The target is the acyl-coenzyme A thioesterase THEM4 from Thermus.

Target sequence: MARNPFLDWLSPERFVRGEGRAELEVAVREEFLQARGAVHGGILASLLDTAMGSAAGSLGVRVVTADLNVSYLRPAVSHRLYVKAQVIYQGDRLYFVEGSVLDHNGSEVARGKGIFFRVG

Starting antibody Fv, numbered sequentially along each chain: VH: EVQLVQSGAEVKKPGSSVKVSCKASGGTYDGFVVSWVRQAPGQGLEWMGGINTYYDVTNYAQKFQGRVTITADESTSTAYMELSSLRSEDTAVYYCARNVSLFTGLESWGQGTLVTVSS VL: NFMLTQPHSVSESPGKTVTISCTRSSGNIGSSKVYWYQQRPGSAPTTVIYRNNKRPSGVPDRFSGSIDSSSNSASLTISGLKTEDEADYYCQSYDYSTGSMVFGGGTKLTVL

Predicted starting complex, target first:
């Protein structure tokens, strides 16, 4: 992949992808926190977008996000987050992808559904 | 300015429990995050755990898992730390301290509570 | 888990500059923020540096914090040393792999 400054800033760990799936982990840095000590919803959305786009891209295509829907299920009060994503439908140009974010206890804190558009 | 005021010193027998309080004053009623740190005589600082009252989440140091219980009463802006099965090695000054999150450093400290465990 | 190692004691004369080191045993010192606490004899700790190099309101600007990636350490520097600076100093960082606060062993500063 070409340089991705935002991805570098997120600093994901154990980032693996293939066969329409992606997984990553991230340490919850102080910069990720909102005023009440949970992870900011924008960070959770960014993690989902990253993992879901990577899952689609693992099928040999270059994609851009066309739509991202995030359901915030419980407060992300965690020192670490675990993200998983999977392509659930592959069309000619549209890739339908799901994602999930878990806290350090294994509880799901956010869930994503998205549509990624093939551009190359 | 948020100030933390702790309960007074205690003397306990081995095998008993102690519950230390930490009251926040001058702050808001929309919740708080409190961590507990102890210091044995002549020793350094040792983290025990903490509570985020906004989301009712606790985090415990592995060493104290099973012996420490951290709770809070939001209506009185008071946090509590209870340590059970006390041993002489638990003789220490117990501090509460506030921070933004359970997973960040500490910004303001209570005055400390001496707990002495002796037979 | 990692450890934070501090010198056991340091001494310096009033008006001089002292630096207290805090070396991380494994992983990168820059992967989490470092805090510094001052504890005068008989008193509770107070925070003198937060988030590597920032001072809380009321802490004199002669206190400064820094990070050195090459030695994997943090430093607290106190210039213009005063007798009231005589205290124990603790560094603290956070271990994101275990969800734990990690304190250094503490440094006794003597001002002679």

All structures and binding effects here are computed predictions that only experiments could confirm.

## Trial 1: Heavy-chain F103R

Problem: Heavy-chain F103, in CDR-H3, rests against target loop residues V77, S78 and H79. What happens when F103R exchanges its aromatic ring for a flexible, positively charged side chain?

Solution: Predicted affinity decreases sharply, and no reliable binding pose emerges. With CDR-H3 as it stands, the ring's packing probably helps seat the antibody. The starting design remains the baseline.

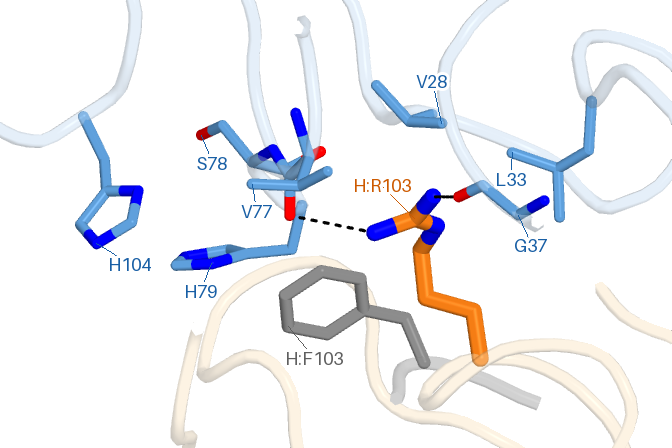
Heavy-chain F103R near target V77, S78 and H79, with the old side chain gray, the new one orange and target residues blue. Each close-up shows one of several predicted models, with close polar atoms joined by dashes; some don't hold up in repeat predictions, and the text doesn't count them.

## Trial 2: Substitutions in four loops

Problem: Heavy-chain Y55, in CDR-H2, hydrogen-bonds to target Q34 and lies against R36, A38, P75 and V77, while heavy-chain S101 bonds to the target G37 backbone. Light-chain K33 contacts target E30 and E31, and light-chain S97 grazes target H79. How does the design fare with heavy-chain Y55G and S101V plus light-chain K33Y and S97T?

Solution: A large decrease in predicted affinity leaves the baseline in place. The antibody cannot be positioned with confidence. Losing the well-connected tyrosine is a plausible cause, though this trial cannot separate the substitutions.

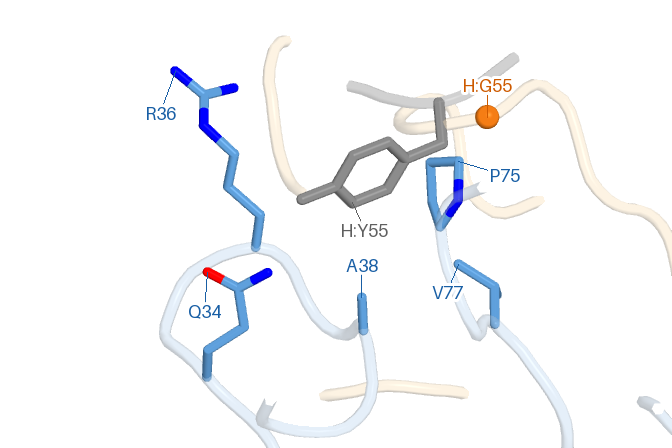
Heavy-chain Y55G with target Q34, R36, A38, P75 and V77.

## Trial 3: Light-chain K33Y

Problem: Light-chain K33, in CDR-L1, leans on target E30 and forms a salt bridge with E31. What does K33Y do alone?

Solution: Predicted affinity is essentially unchanged, and the baseline keeps lysine. Tyrosine lies against both glutamates and hydrogen-bonds to target E31, which may compensate for the lost salt bridge.

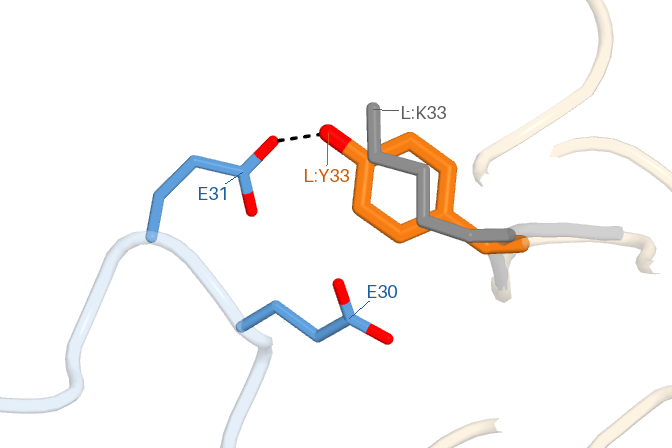
Light-chain K33Y beside target E30 and E31.

## Trial 4: Both CDR3 loops

Problem: Heavy-chain S101 bonds to the target G37 backbone, and heavy-chain T104 touches target E30. Light-chain Y96 covers target A27 and V28 and makes a backbone hydrogen bond to H79, which light-chain S97 only brushes. What follows from heavy-chain S101A and T104R with light-chain Y96S and S97N?

Solution: Predicted affinity increases, and all four substitutions enter the baseline. Heavy-chain R104 hydrogen-bonds to the target V28 backbone and lies along R29 and E30. Light-chain N97 makes a backbone hydrogen bond to target H79 and also bonds to R80. Heavy-chain A101 and light-chain S96 make only faint contact.

Nearby, heavy-chain L102 settles against target V77, while heavy-chain F103 leaves target S78 and H79. The longer polar side chains may reach partners that outweigh the losses, but the gain belongs to the set.

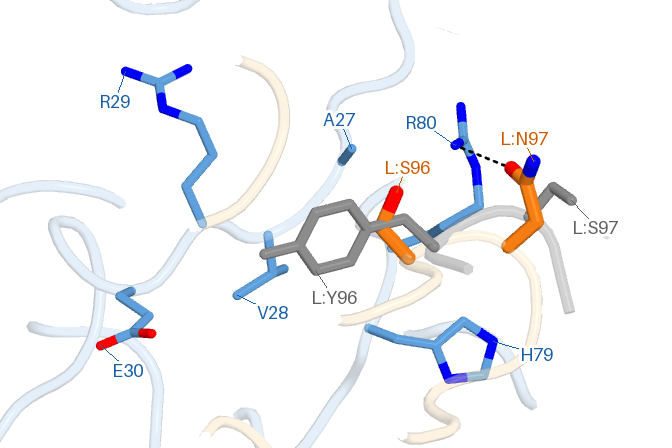
Light-chain Y96S and S97N with target A27 to E30, H79 and R80.

## Trial 5: CDR-H2 and the light chain

Problem: Heavy-chain Y55 bonds to target Q34 amid its packing partners, and light-chain K33 pairs with target E31. Light-chain S96 skims target A27, H79 and R80, and light-chain T98 skims target H79. What is the effect of heavy-chain Y55T with light-chain K33G, S96D and T98I?

Solution: Predicted affinity decreases greatly, with no dependable pose, so the baseline stands. Threonine is probably too short to fill the tyrosine's place and glycine cannot form a salt bridge, but their separate costs are unknown.

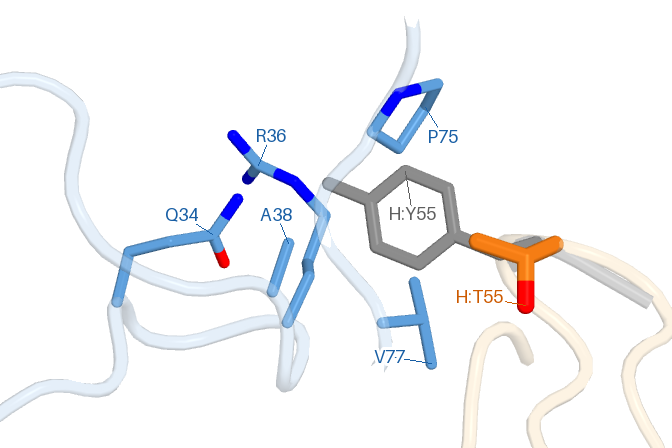
Heavy-chain Y55T, laid onto the earlier design's pose, with target Q34, R36, A38, P75 and V77.

## Trial 6: Heavy-chain Y54L

Problem: Heavy-chain Y54, in CDR-H2, packs against target R36. How does Y54L, a branched hydrophobic replacement, compare?

Solution: Predicted affinity decreases, and tyrosine stays. Leucine still touches target R36, so the difference may lie in the kind of contact: an aromatic face can attract arginine's flat, charged group in a way leucine cannot.

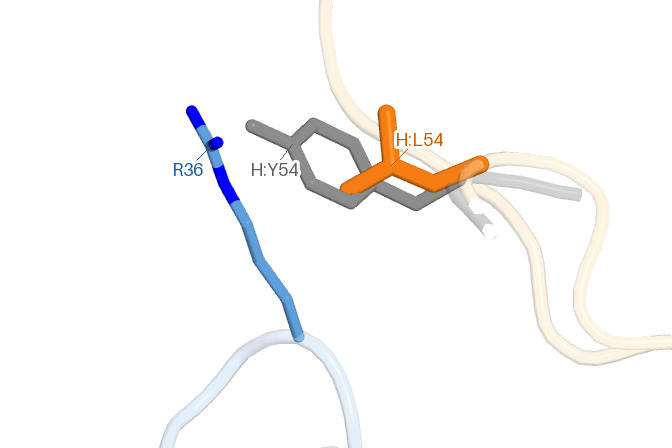
Heavy-chain Y54L beside target R36.

## Trial 7: Light-chain G99Y

Problem: Light-chain G99, in CDR-L3, just reaches target H79. What happens when G99Y adds a ring there?

Solution: The decrease in predicted affinity is large, and glycine is retained. The ring meets target H79 and heavy-chain Y54 gains a hydrogen bond to target R36, but light-chain N97 loses its bond to target R80. The loop may need glycine's small size or flexibility to position that asparagine.

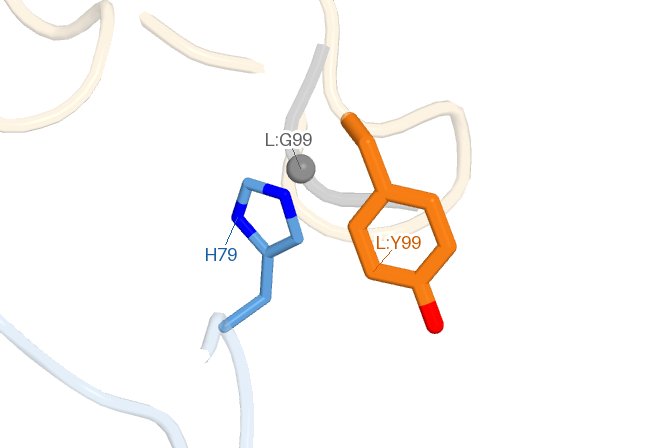
Light-chain G99Y beside target H79.

## Trial 8: Heavy-chain Y55Q

Problem: Heavy-chain Y55 spans two target loops, one carrying Q34, R36 and A38, the other P75 and V77. What does Y55Q do, offering hydrogen-bonding groups without a ring?

Solution: Predicted affinity decreases steeply, and the baseline is kept. Glutamine still meets target P75 and V77 but loses the other loop, including the Q34 hydrogen bond. Although light-chain Y94 gains contact with target H79, bridging the two loops appears to matter more.

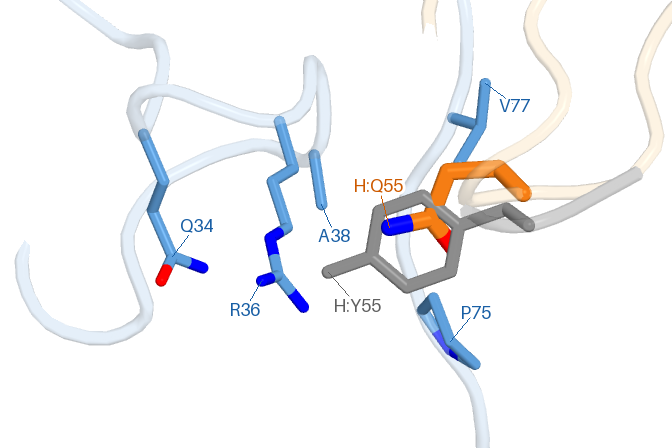
Heavy-chain Y55Q with target Q34, R36, A38, P75 and V77.

## Trial 9: Exchanging rings

Problem: Heavy-chain G31 grazes target R36, heavy-chain Y55 bridges the target loops, and heavy-chain L102 rests on target V77. Light-chain Y35 touches and hydrogen-bonds to target E30. What comes of heavy-chain G31H, Y55W and L102F with light-chain Y35D?

Solution: Predicted affinity decreases markedly and the pose is uncertain, so none is carried forward. The larger side chains may crowd the interface, and aspartate may repel target E30, but neither effect is isolated.

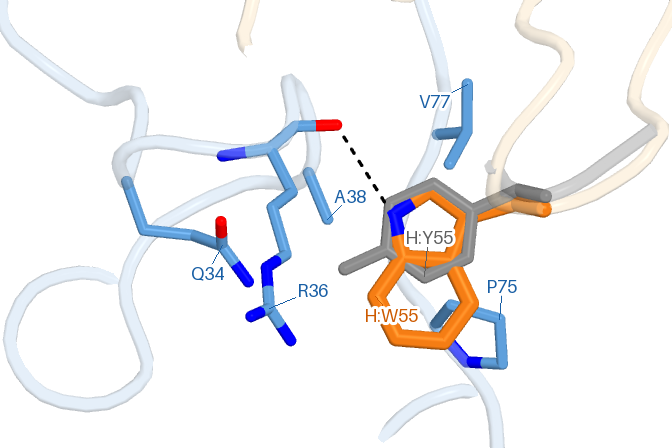
Heavy-chain Y55W with target Q34, R36, A38, P75 and V77.

## Trial 10: Heavy-chain L102S

Problem: Heavy-chain L102, in CDR-H3, makes a hydrophobic contact with target V77. How does the small, polar replacement L102S fare?

Solution: Predicted affinity increases, and L102S joins the baseline. Serine sits against target G37 instead, and light-chain Y94 comes to rest on target H79. A smaller residue may let the neighboring loops settle more comfortably, even at the price of a hydrophobic contact.

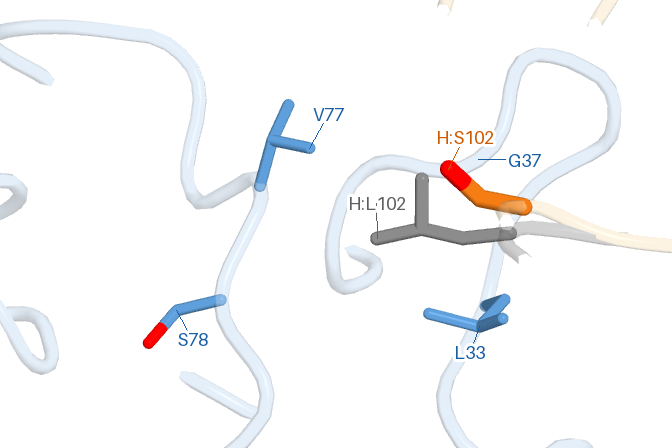
Heavy-chain L102S with target L33, G37, V77 and S78.

## Trial 11: Heavy-chain Y55N

Problem: Heavy-chain Y55 still bonds to target Q34 and contacts R36, A38, P75 and V77. What does Y55N do in the updated baseline?

Solution: It greatly decreases predicted affinity and is dropped. There is no trustworthy pose to inspect, but asparagine, like glutamine, probably lacks the reach and broad surface to join both target loops.

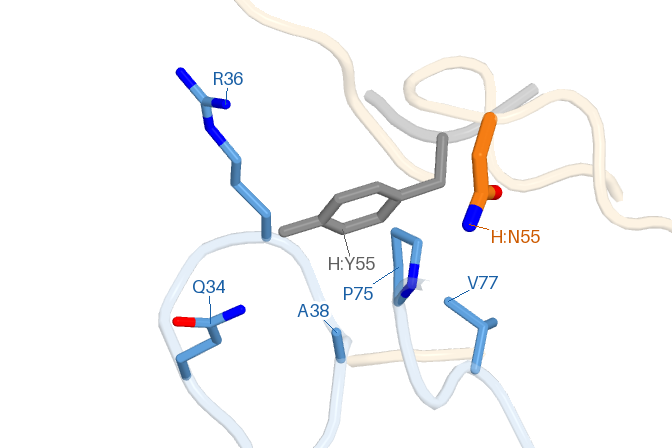
Heavy-chain Y55N with target Q34, R36, A38, P75 and V77.

## Trial 12: Revisiting the CDR3 loops

Problem: Heavy-chain R104 bonds to the target V28 backbone and touches E30, while heavy-chain E107 has no lasting target contact. Light-chain S96 skims target A27, H79 and R80, and light-chain N97 bonds to target R80. What results from heavy-chain R104T and E107D with light-chain S96Y and N97S?

Solution: Together they decrease predicted affinity, so the baseline holds. Heavy-chain T104 bonds to target E30, and light-chain Y96 covers target A27 to R29. Among other shifts, light-chain R51 gains a salt bridge with target E31. The hydrogen bonds to target V28 and R80 disappear, however, and may be worth more than their replacements.

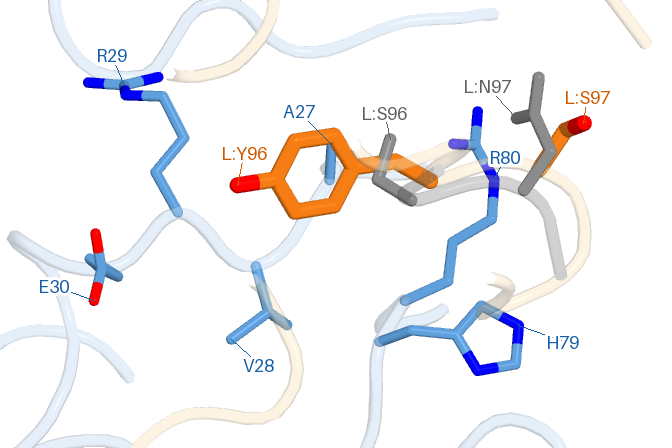
Light-chain S96Y and N97S with target A27 to E30, H79 and R80.

## Trial 13: Charge and size

Problem: Heavy-chain Y54 and S102 lie against target R36 and G37, respectively. Light-chain K33 contacts target E30 and E31, and light-chain G99 brushes target H79. How do heavy-chain Y54E and S102M with light-chain K33D and G99N perform?

Solution: Predicted affinity decreases sharply, no convincing pose is found, and the baseline is unchanged. Possible causes include an aspartate facing the target's glutamates, a lost aromatic ring and extra bulk in the CDR3 loops.

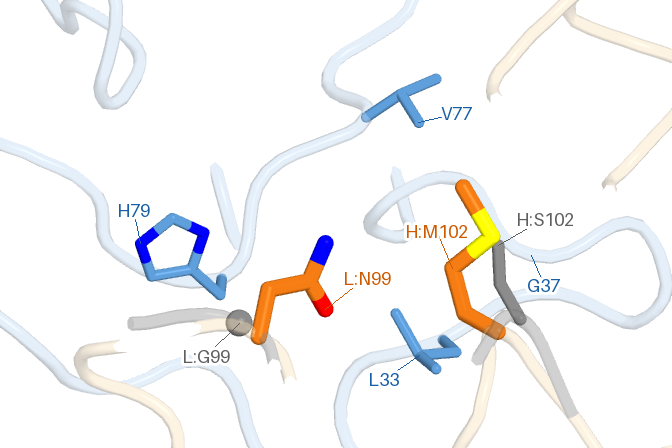
Heavy-chain S102M and light-chain G99N with target L33, G37, V77 and H79.

## Trial 14: Light-chain R51E

Problem: Light-chain R51, in CDR-L2, forms a salt bridge with target E30. What happens when R51E reverses its charge?

Solution: Predicted affinity decreases, so arginine remains. The glutamate makes no persistent target contact, although light-chain K33 gains a backbone hydrogen bond to target E30. Lost attraction to this acidic patch is the likely cost.

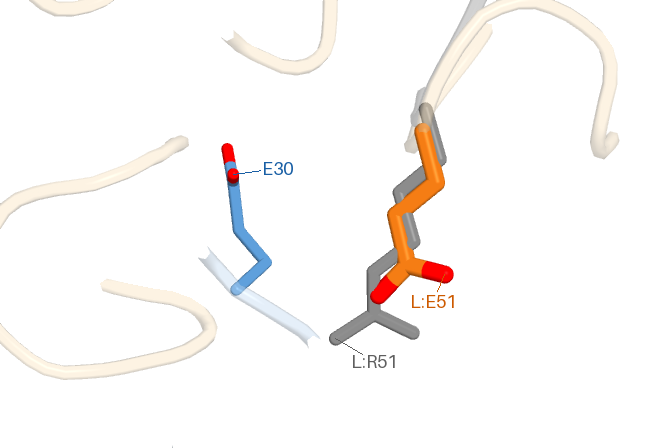
Light-chain R51E with target E30.

## Trial 15: Revisiting heavy-chain F103R

Problem: In the current baseline, heavy-chain F103 makes no sustained contact with the target. What does F103R do here?

Solution: This time predicted affinity increases, and F103R enters the baseline. The arginine only grazes target E30, but its neighbors shift. Heavy-chain A101 meets target R36, heavy-chain R104 adds a backbone hydrogen bond to target E30, and light-chain S96 rests on target A27, while heavy-chain S102 leaves target G37.

Unlike in trial 1, the ring has no steady target packing to lose. That may free the position to benefit from an adjusted loop shape or a positive charge near the acidic patch.

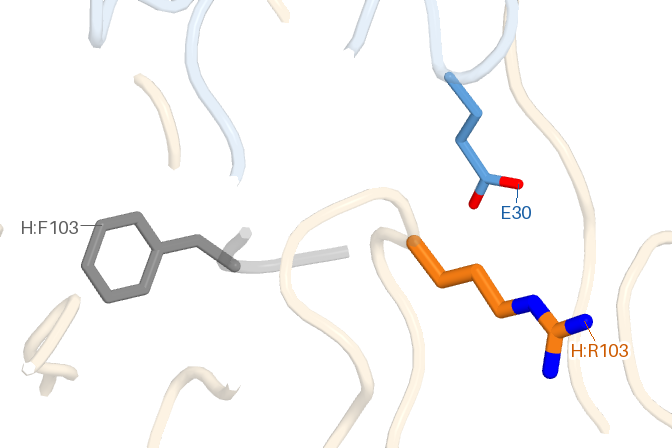
Heavy-chain F103R near target E30, with the old binder laid onto the new pose.

## Trial 16: Heavy-chain Y29F

Problem: Heavy-chain Y29, in CDR-H1, makes no sustained contact with the target. What does removing its hydroxyl through Y29F do?

Solution: Predicted affinity stays about level, and the baseline keeps tyrosine. Phenylalanine does not engage the target either, suggesting that the hydroxyl matters little to the interface.

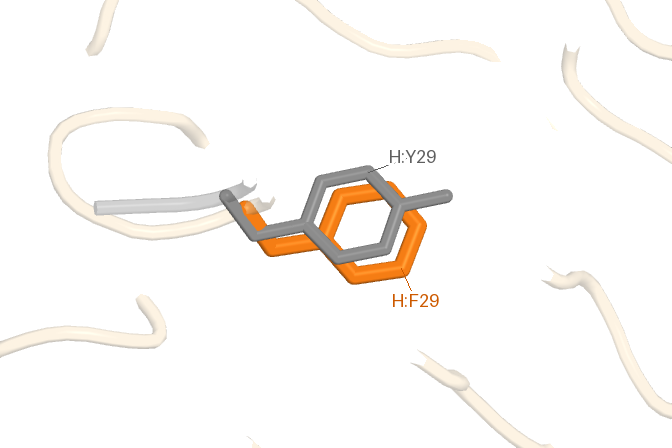
Heavy-chain Y29F, with no target residue close enough to draw.

## Trial 17: Heavy-chain R104T

Problem: Heavy-chain R104 bonds to the target V28 backbone, makes a backbone hydrogen bond to target E30, and lies along E30 and L33. What does R104T do alone?

Solution: A large decrease in predicted affinity keeps arginine in the baseline. Threonine retains only the packing against target E30. Light-chain Y35 also loses its bond to that glutamate, and light-chain Y94 and S96 lose their packing against target H79 and A27. The long arginine thus seems to help seat both chains.

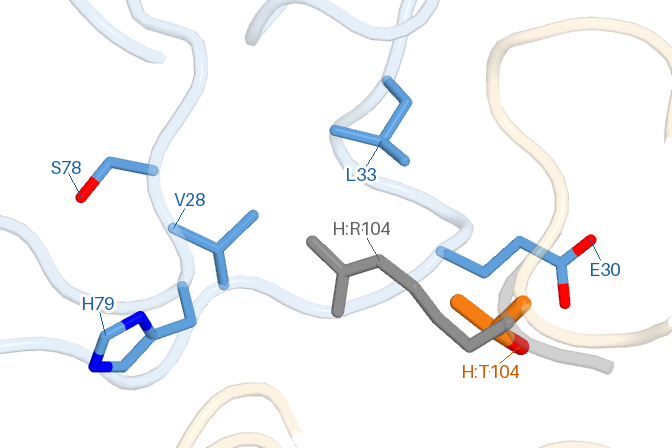
Heavy-chain R104T with target V28, E30, L33, S78 and H79.

## What the predictions favor

The best design comes from trial 15, with a large increase in predicted affinity over the start and a confidently modelled interface. It carries heavy-chain S101A, L102S, F103R and T104R, and light-chain Y96S and S97N.

Final sequence: VH: EVQLVQSGAEVKKPGSSVKVSCKASGGTYDGFVVSWVRQAPGQGLEWMGGINTYYDVTNYAQKFQGRVTITADESTSTAYMELSSLRSEDTAVYYCARNVASRRGLESWGQGTLVTVSS VL: NFMLTQPHSVSESPGKTVTISCTRSSGNIGSSKVYWYQQRPGSAPTTVIYRNNKRPSGVPDRFSGSIDSSSNSASLTISGLKTEDEADYYCQSYDSNTGSMVFGGGTKLTVL

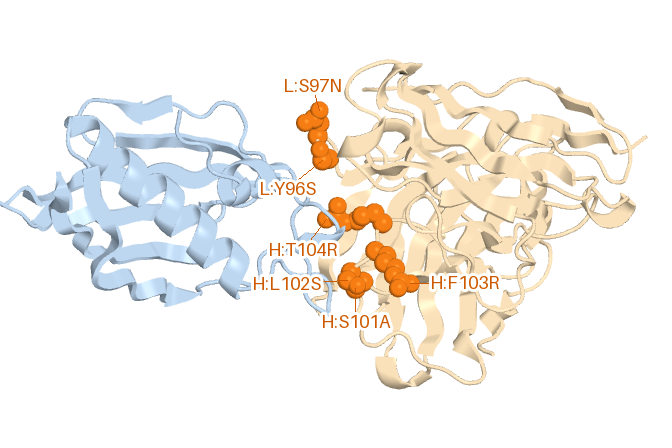
The final complex, with the target pale blue, the binder pale orange and side chains that differ from the start as orange spheres.

Around target R36, the predictions favor aromatic side chains in CDR-H2. Heavy-chain Y54 lies against that arginine, and heavy-chain Y55 bridges two target loops while bonding to Q34. In support, heavy-chain D30 forms a salt bridge with target R36, heavy-chain N52 bonds to its backbone, and heavy-chain V57 meets target V77, though these positions go untested.

At the helical target residues E30 and E31, they favor positive charges and hydrogen-bond donors: light-chain R51, Y35 and K33 (where tyrosine does about as well), and especially heavy-chain R104, which also reaches the target V28 backbone. Near target H79 and R80, the preferred arrangement combines polar light-chain N97 with aromatic Y94 and small G99.

The predictions argue against replacing the CDR-H2 tyrosines with smaller, nonaromatic residues, facing the target's glutamates with acidic ones, shortening heavy-chain R104 or adding bulk at light-chain G99. Serine is preferred to leucine at heavy-chain position 102, and arginine at 103 is favored only in the remodelled loop, where phenylalanine no longer rests on the target.